Target, a bacterial HPr domain-containing protein: MTRPSTENDYAERMVEIRHEEGLHMRPAMQFVDCANNFESQISVQKDTQIVDAKSIMQVTMLAATRGTILKCTARGRDAREAVETLAKILEEGIPPDKGQEKSKEKGPKPP

Starting nanobody, numbered sequentially along its chain: EVQLVESGGGVVQPGGSLRLSCVASRISLRLLIIAWYRQTPGNQRDWLATILISGNVVYADSVKGRFTVSRDNAKNTVYLQMNSLRPEDTALYYCRDLFRGYWGQGTLVTVSS

Co-folded model of the target and the binder:
């Protein structure tokens, strides 16, 4: 049985960053690594700034911190999967492995 | 590197249930985002569900209500519980690490009478 084509599926979701670390270098790298495993075109928007979710340089330029509202957008075959996964990563953050450490911009506490 | 091994596939009758396992090695599951997929011959892989580091699960509409994902961090294993199985669920089932893109080898599920 053949499923209908979903090559141009579209999904979007607004999300607030709730994790203390925000979208600093380490969380941004993990987000971008995850984004690169999807086939869809994926964008993240902060205010008027729209970046390619698959580019570490562009994502880090957002300098998004806790409390920032972002729009995650995807178009492609796995658009829904991508948006649902990536928006949750933006919202929840990715806890560091013990012993791994900090981005340059972080919350008020050191380890 | 992370390794993922799926198991638990087999032959079941329509209406039956089966639980698949995805065992991770070399990295704790609490640091991974794991997704389940399936593939039938001649078709692309279909996404089924993703379990996030928080333990929250997002499901594809096609399997909501029939499939459930859970995680046992002590055993470093993610499970896919499949209920009310149909012949259309016959496929090779894979888990995938969404940070590094690694796939398991797959485990075959056949639903037939």
């Amino acid at each position: 049985m053949t499923r209908p084509s979903t090559e141009n599926d579209y999904a979007e979701r607004m999300v607030e960053i709730r994790h203390e670390e925000g979208l600093h270098m380490r969380p941004a790298m993990q987000f971008v690594d995850c984004a690169n495993n999807f086939e869809s075109q994926i964008s993240v928007q902060k205010d008027t700034q729209i970046v390619d979710a698959k580019s570490i340089m562009q994502v880090t330029m957002l300098a998004a911190t806790r409390g920032t509202i972002l729009k995650c957008t995807a178009r492609g075959r796995d658009a829904r999967e991508a948006v649902e996964t990536l928006a949750k990563i933006l919202e929840e953050g990715i806890p560091p492995d013990k012993g791994q450490e900090k981005s340059k911009e972080k919350g008020p506490k050191p380890p | 590197e992370v390794q993922l091994v799926e198991s638990g596939g087999g032959v079941v009758q329509p209406g039956g249930s089966l639980r698949l396992s995805c065992v991770a090695s070399r990295i704790s599951l609490r640091l991974l985002i794991i997704a389940w997929y399936r593939q039938t011959p001649g078709n692309q892989r279909d996404w089924l569900a993703t379990i996030l580091i928080s333990g929250n699960v997002v499901y594809a509409d096609s399997v909501k209500g029939r499939f459930t994902v859970s995680r046992d961090n002590a055993k470093n294993t993610v499970y896919l519980q499949m209920n009310s199985l149909r012949p259309e669920d016959t496929a090779l089932y894979y888990c995938r690490d969404l940070f590094r893109g690694y796939w398991g080898q797959g485990t075959l599920v056949t639903v037939s009478s």

All structures and binding effects described here come from computation, and none has been measured.

## Mutant 1

The binder's Phe99, in CDR3, rests against target Gln30 and Ile94, and its backbone hydrogen-bonds to target Asn37. What does the larger ring of F99W do?

It brings a large predicted loss against the parent, the best design so far, and no reliable pose emerges. Tryptophan may be too bulky here.

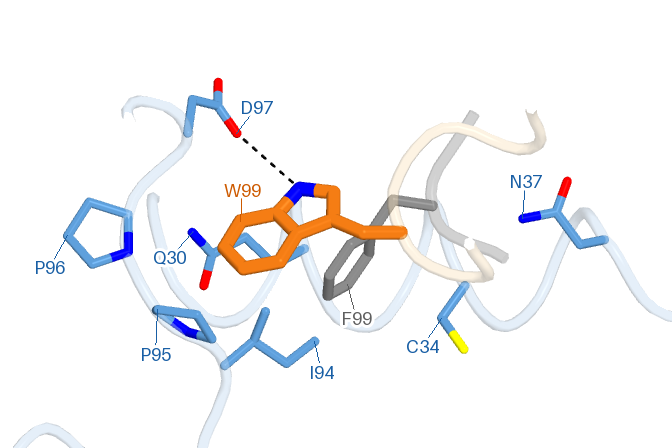
F99W beside target Gln30, Asn37 and Ile94, with the old side chain gray, the new one orange and the target's residues blue. In every panel, a dashed line is a polar contact in that particular model; a bond that most other predictions lack is treated as absent in the text.

## Mutant 2

Ser54, in the binder's CDR2, hydrogen-bonds to target Glu92. How does S54F fare?

The mutant is predicted to bind much worse and cannot be placed with confidence. Phenylalanine cannot form serine's hydrogen bond, and in this parent it apparently finds nothing to compensate.

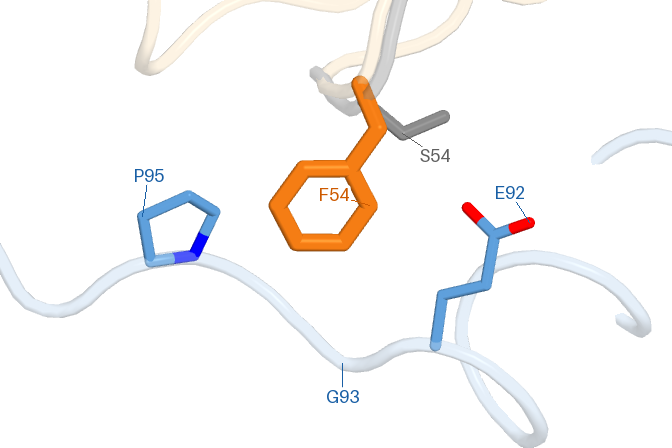
S54F with target Glu92, Gly93 and Pro95.

## Mutant 3

The binder's Arg30, in CDR1, only grazes target Asp97. Does reversing its charge with R30E matter?

Predicted binding is essentially unchanged, so the parent stays. The pose moves and Glu30 brushes target Lys98 instead. Both contacts are probably too marginal to count.

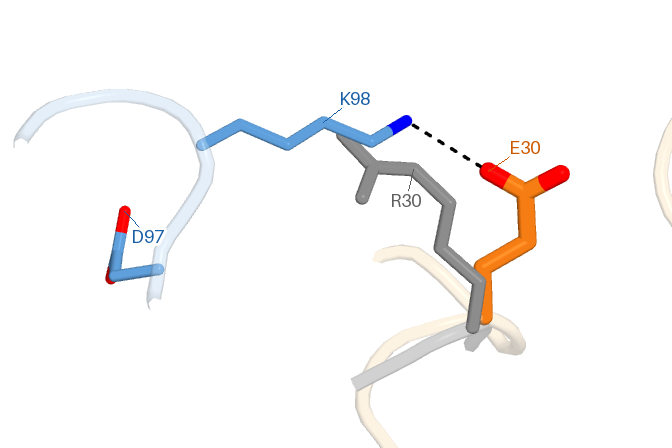
R30E near target Asp97 and Lys98.

## Mutant 4

On the binder, Leu31 in CDR1 skims target Asp97, while in CDR2 Leu52 lies against target Lys88 and Asn56 hydrogen-bonds to target Glu92. What follows from L31K/L52H/N56R?

The result is a predicted loss, with no dependable pose. Added positive charge near Lys88 could be unfavorable, but the three effects cannot be separated.

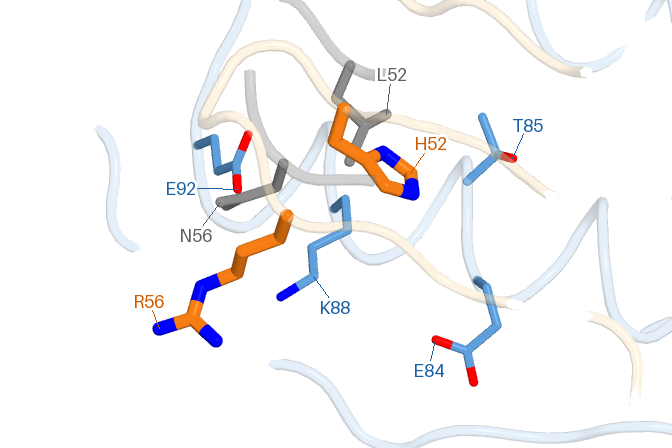
L52H/N56R with target Glu84, Thr85, Lys88 and Glu92.

## Mutant 5

The binder's Leu98, in CDR3, hydrogen-bonds to target Asn37 through its backbone. What happens when L98G removes the side chain?

The substitution is predicted to diminish binding sharply, leaving the pose uncertain. Glycine could still make that backbone bond, so leucine's side chain may fill space or steady the loop.

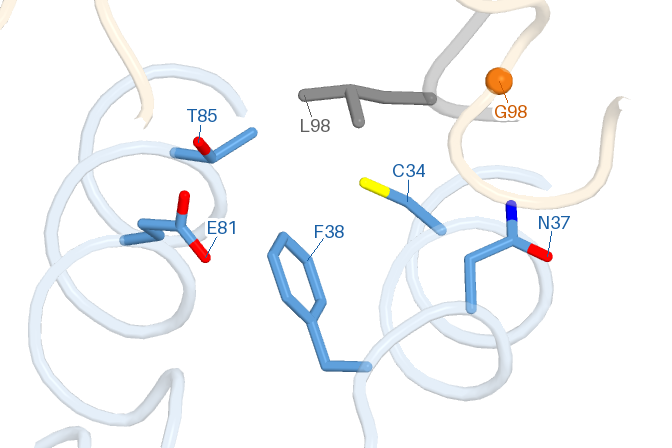
L98G among target Cys34, Asn37 and Phe38.

## Mutant 6

F99V replaces the binder ring that meets target Gln30 and Ile94 with a small, branched side chain. How does it compare with the parent?

It is predicted to bind worse, and no convincing complex forms in the model. Branching close to the backbone might hinder the loop shape that reaches target Asn37.

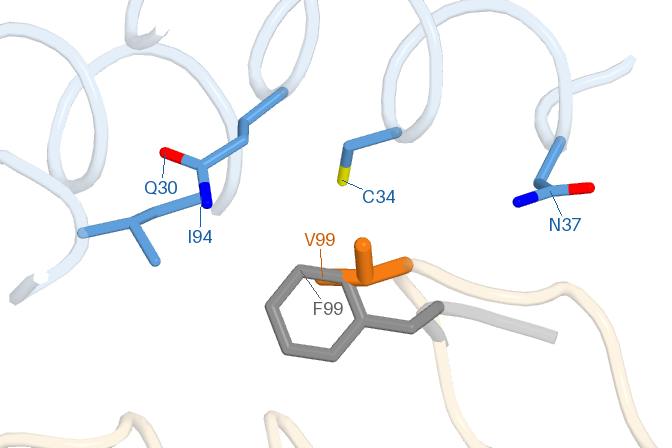
F99V with target Gln30, Cys34, Asn37 and Ile94.

## Mutant 7

L31N/S54R/F99Y alters three binder residues: Leu31 at the edge of target Asp97, Ser54 bonded to Glu92, and Phe99 against Gln30 and Ile94. What is their joint effect?

Together they give a large predicted loss and no trustworthy pose. Arginine could in principle pair with Glu92, but nothing shows that it does, and no single substitution can be blamed.

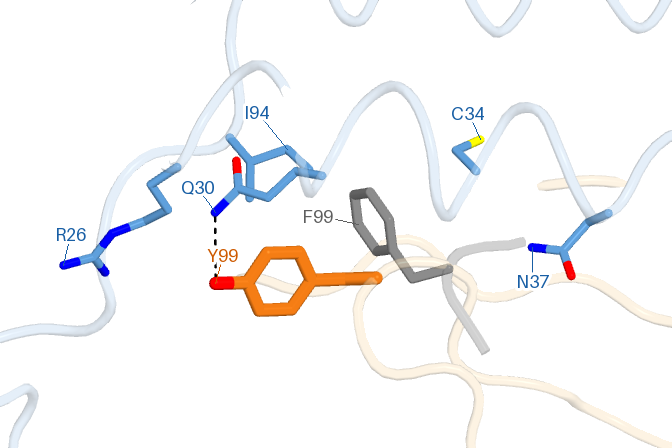
F99Y with target Gln30, Asn37 and Ile94.

## Mutant 8

L98Q puts a polar side chain on the binder residue whose backbone bonds to target Asn37. What is the effect?

This mutant is predicted to bind far worse, with its placement unresolved. Like the glycine result, this suggests that leucine's hydrophobic bulk matters.

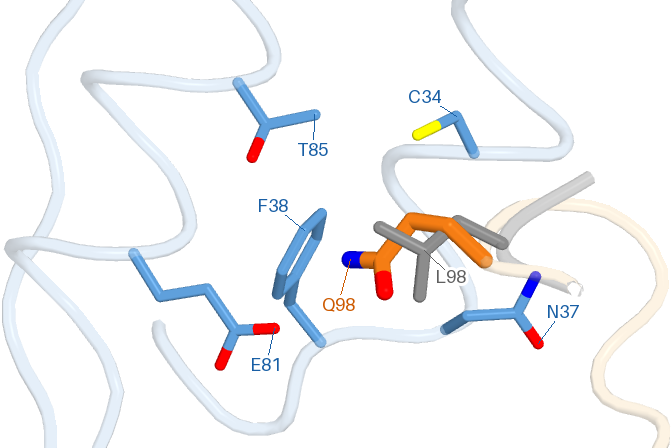
L98Q laid onto the parent's pose, with target Cys34, Asn37 and Phe38.

## Mutant 9

The binder's Ala35 (CDR1) and Thr50 (CDR2) lightly touch target Glu81 and Thr85, respectively, and Ser54 bonds to target Glu92. How does A35Y/T50I/S54T perform?

A large predicted loss follows, without a credible pose. All three side chains grow, so crowding against the target helix is plausible, though untested for any one alone.

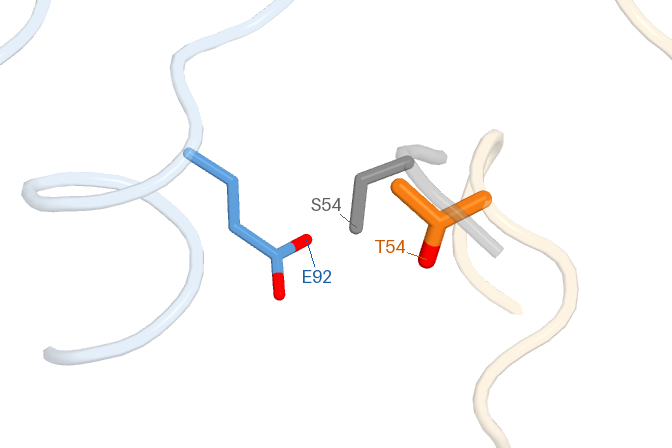
S54T with target Glu92.

## Mutant 10

L98V keeps the binder hydrophobic where its backbone meets target Asn37, but shortens the side chain. What does that do?

It is predicted to diminish binding greatly, and the pose is again unreliable. With glycine, glutamine and valine all disfavored, leucine's length and shape seem to matter along with its hydrophobicity.

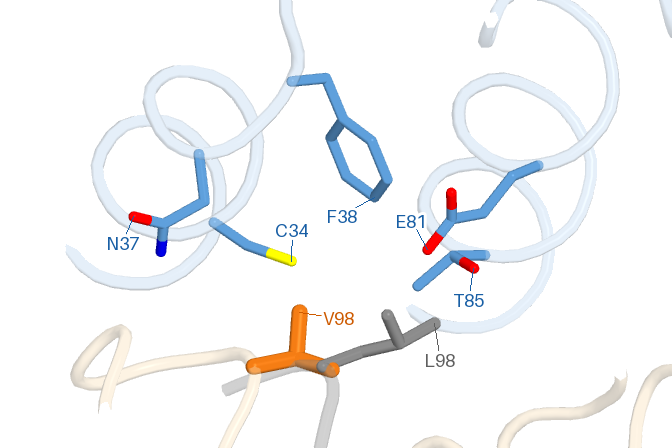
L98V among target Cys34, Asn37 and Phe38.

## Mutant 11

The binder's Leu31 grazes target Asp97, Ile53 in CDR2 sits on target Ile94 and Pro95, and Ser54 bonds to target Glu92. What comes of L31Q/I53Y/S54F?

This is a predicted gain, and the mutant becomes the parent. Gln31 meets Pro95, Tyr53 keeps isoleucine's contacts and adds a hydrogen bond to target Gln30, and Phe54 covers Glu92, Ile94 and Pro95. The binder's Phe99 leaves Ile94 and picks up target Asp33.

Aromatic rings often pack well against proline, which may explain the gain. Yet S54F alone was a large predicted loss, so its effect seems to depend on the accompanying substitutions.

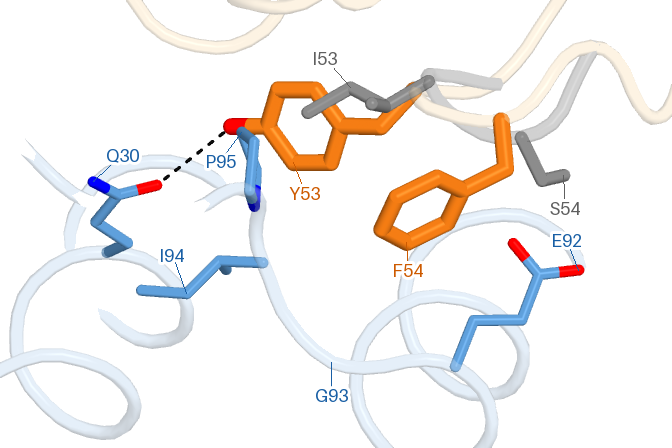
I53Y/S54F with target Gln30, Glu92, Ile94 and Pro95.

## Mutant 12

The binder's Tyr53 and Phe54 now cover target Ile94 and Pro95, while Ser28 in CDR1 has no consistent partner. How does S28W/Y53L/F54H compare?

It is predicted to bind much worse. The pose shifts, Leu53 retains only Ile94, His54 retains only Pro95, and binder Gln31 loses Pro95. Trp28 reaches target Gly107 and Pro108, and binder Arg96 settles against target Asn37, but these additions apparently cannot offset the thinner packing and the lost bond to target Gln30.

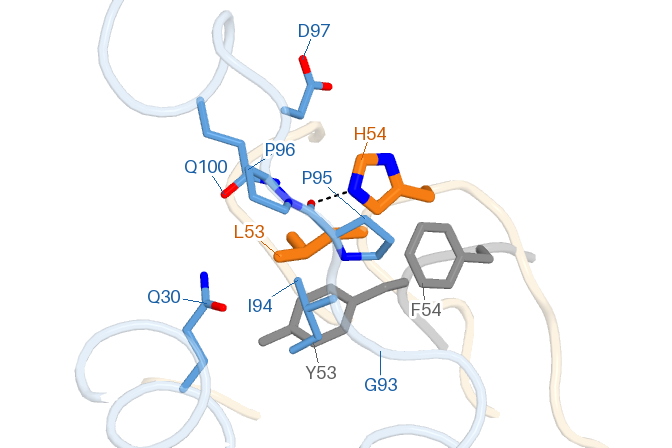
Y53L/F54H with target Gln30, Ile94 and Pro95.

## Mutant 13

On the binder, Phe54 contacts target Glu92, Ile94 and Pro95; Phe99 contacts Gln30, Asp33 and Asn37; and Gly101 in CDR3 skims Asn37. What does F54Y/F99W/G101A do?

The combination is predicted to diminish binding. Tyr54 loses Ile94, Trp99 lies on target Asp33 and Cys34, and Ala101 has no lasting contact. Binder Leu98 gains target Phe38, but Gln31 leaves Pro95. The likely cost is three lost hydrogen bonds: Tyr53 to target Gln30, and both Arg96 and residue 99 to target Asn37.

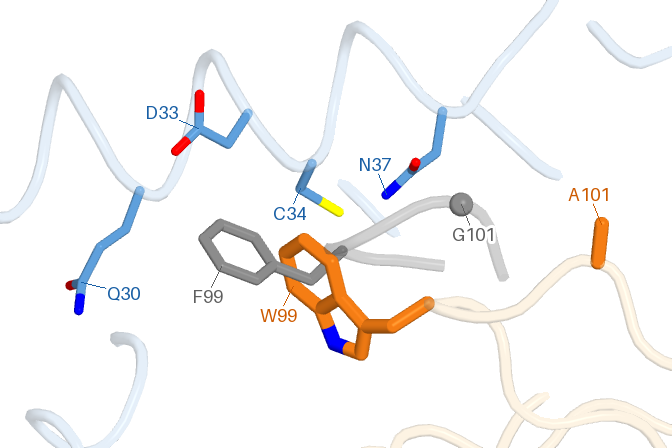
F99W/G101A with target Gln30, Asp33, Cys34 and Asn37.

## Mutant 14

The binder's Tyr53 bonds to target Gln30 and rests on Ile94 and Pro95. How does a carboxylate, in Y53E, fare there?

The predicted loss is large, and the model settles on no clear pose. Glutamate probably pays for bringing charge onto a nonpolar patch while giving up the ring's packing.

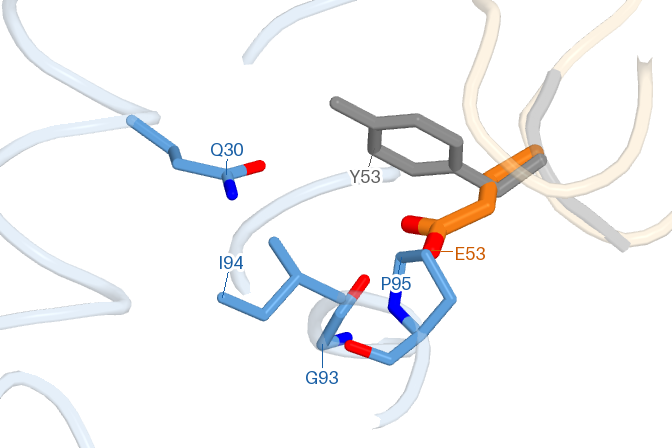
Y53E laid onto the parent's pose, with target Gln30, Ile94 and Pro95.

## Mutant 15

The binder's Ser28 has no regular contact, Arg30 brushes target Pro95, and Asn56 hydrogen-bonds to target Glu92. What is the net effect of S28I/R30E/N56I?

Predicted binding stays about level, and the parent is kept. Ile28 and Glu30 remain peripheral, and binder Gln31 loses Pro95. Ile56 trades the hydrogen bond for packing against target Lys88 and Glu92, so gains and losses may cancel.

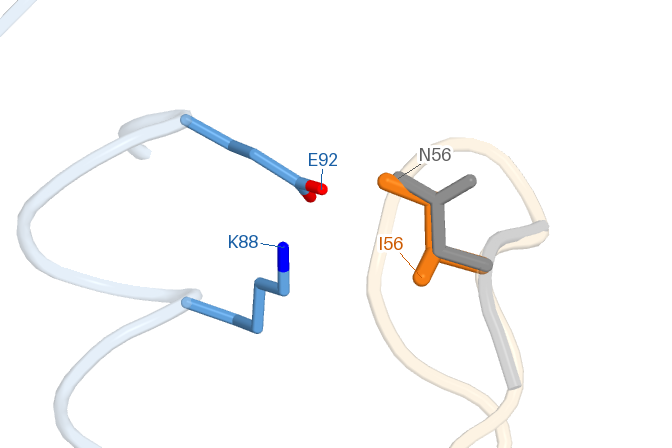
N56I with target Lys88 and Glu92.

## Mutant 16

N56T changes only the binder's Asn56, a hydrogen-bond partner of target Glu92. What does threonine do here?

It is predicted to boost binding greatly, making this the new parent. Thr56 keeps a hydrogen bond to Glu92 and also packs against target Lys88. Its hydroxyl suits the carboxylate, while its methyl group probably meets lysine's hydrocarbon stem.

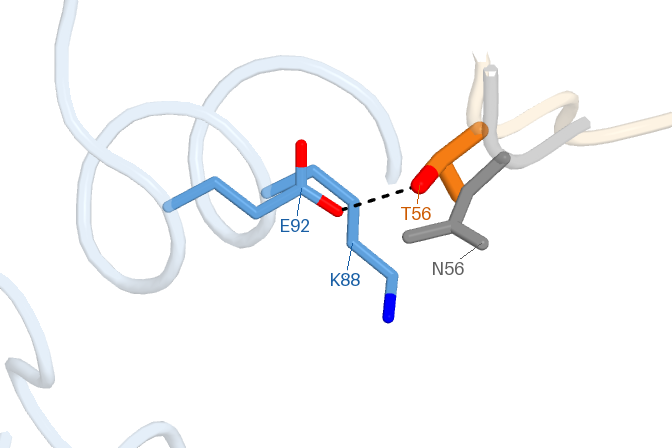
N56T with target Lys88 and Glu92.

## Mutant 17

The binder's Thr56 touches target Lys88 and bonds to Glu92. What happens with T56I, another branched side chain?

The mutant is predicted to bind far worse and lacks a well-defined pose. Isoleucine could pack here in mutant 15, but it cannot donate a side-chain hydrogen bond. Threonine's advantage seems to lie in doing both.

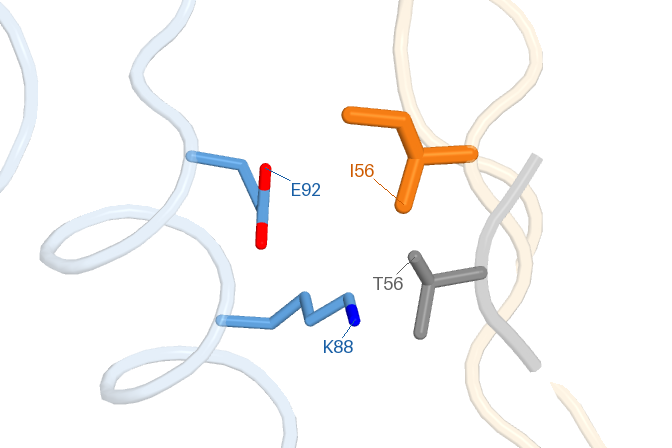
T56I with target Lys88 and Glu92.

## Mutant 18

In the binder's CDR3, Arg96 bonds to the backbone of target Asn37, Phe99 contacts Gln30, Asp33 and Asn37, and Gly101 grazes Asn37. How does R96G/F99Y/G101R fare?

There is no appreciable predicted change, so the parent remains. The pose shifts, Tyr99 rests on target Asp33 and Cys34, and neither Gly96 nor Arg101 holds a contact. The binder loses its Gln31, Ile33 and Tyr53 contacts with target Pro95, Ile89 and Gln30, respectively. Binder Trp47 gains target Glu84, and Tyr53 gains target Lys98, whose positive charge now lies near binder Arg30. These contacts do not readily explain the even result.

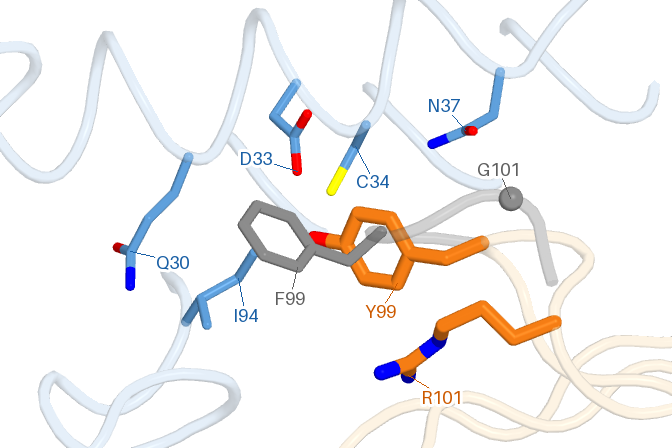
F99Y/G101R with target Gln30, Asp33, Cys34 and Asn37.

## Mutant 19

The binder's Phe99 lies against target Gln30 and Asp33, with its backbone bonded to Asn37. What does removing the ring with F99G do?

It yields a predicted gain and is carried forward. Gly99 only brushes Asp33 and Asn37, so new contacts do not explain the improvement. Glycine may let CDR3 relax, a flexibility that valine, tried in an earlier parent, would not provide.

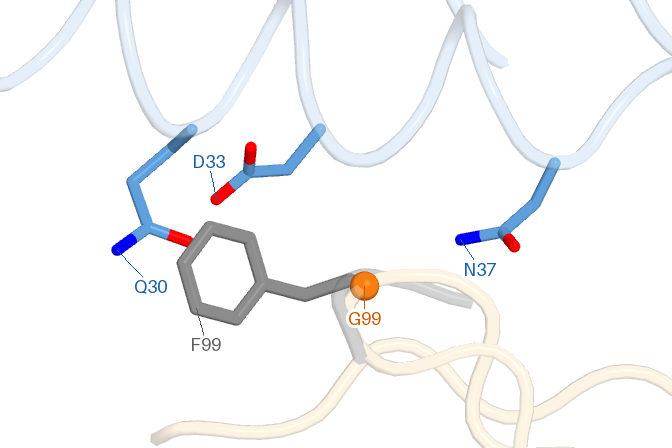
F99G with target Gln30, Asp33 and Asn37.

## What the target wants

The best design is mutant 19, which carries L31Q/I53Y/S54F/N56T/F99G. It has a confidently modelled interface and is predicted to bind far better than the starting nanobody.

Final sequence: EVQLVESGGGVVQPGGSLRLSCVASRISLRQLIIAWYRQTPGNQRDWLATILYFGTVVYADSVKGRFTVSRDNAKNTVYLQMNSLRPEDTALYYCRDLGRGYWGQGTLVTVSS

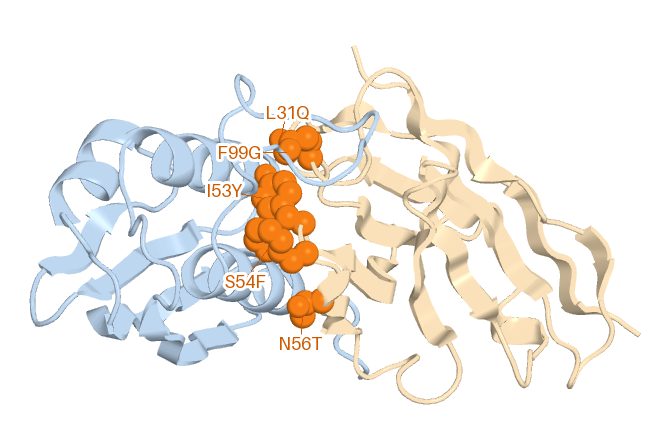
The final complex, with the target pale blue, the binder pale orange and the side chains that differ from the start as orange spheres.

The predictions favor a CDR2 that covers target Ile94 and Pro95 with aromatic rings: Tyr53, which also bonds to target Gln30, and Phe54. These arrived together with Gln31, which touches Pro95, and are best treated as a set. At binder position 56, the clearest single gain comes from threonine, small enough to fit and able both to pack on target Lys88 and to bond to Glu92.

In CDR3, the predictions favor Leu98, which rests on target Phe38 and joins Arg96 in bonding to target Asn37, followed by glycine at 99. Binder Ile33, Tyr37, Trp47, Leu52 and Val58 line the target helix from Glu81 to Ile89, and Gln44 bonds to target Arg77, though none of these was varied alone.

The predictions argue against glutamate at binder position 53, isoleucine in place of Thr56, a shorter or polar residue at 98, and tryptophan or valine at 99. The charge at binder position 30 appears to matter little.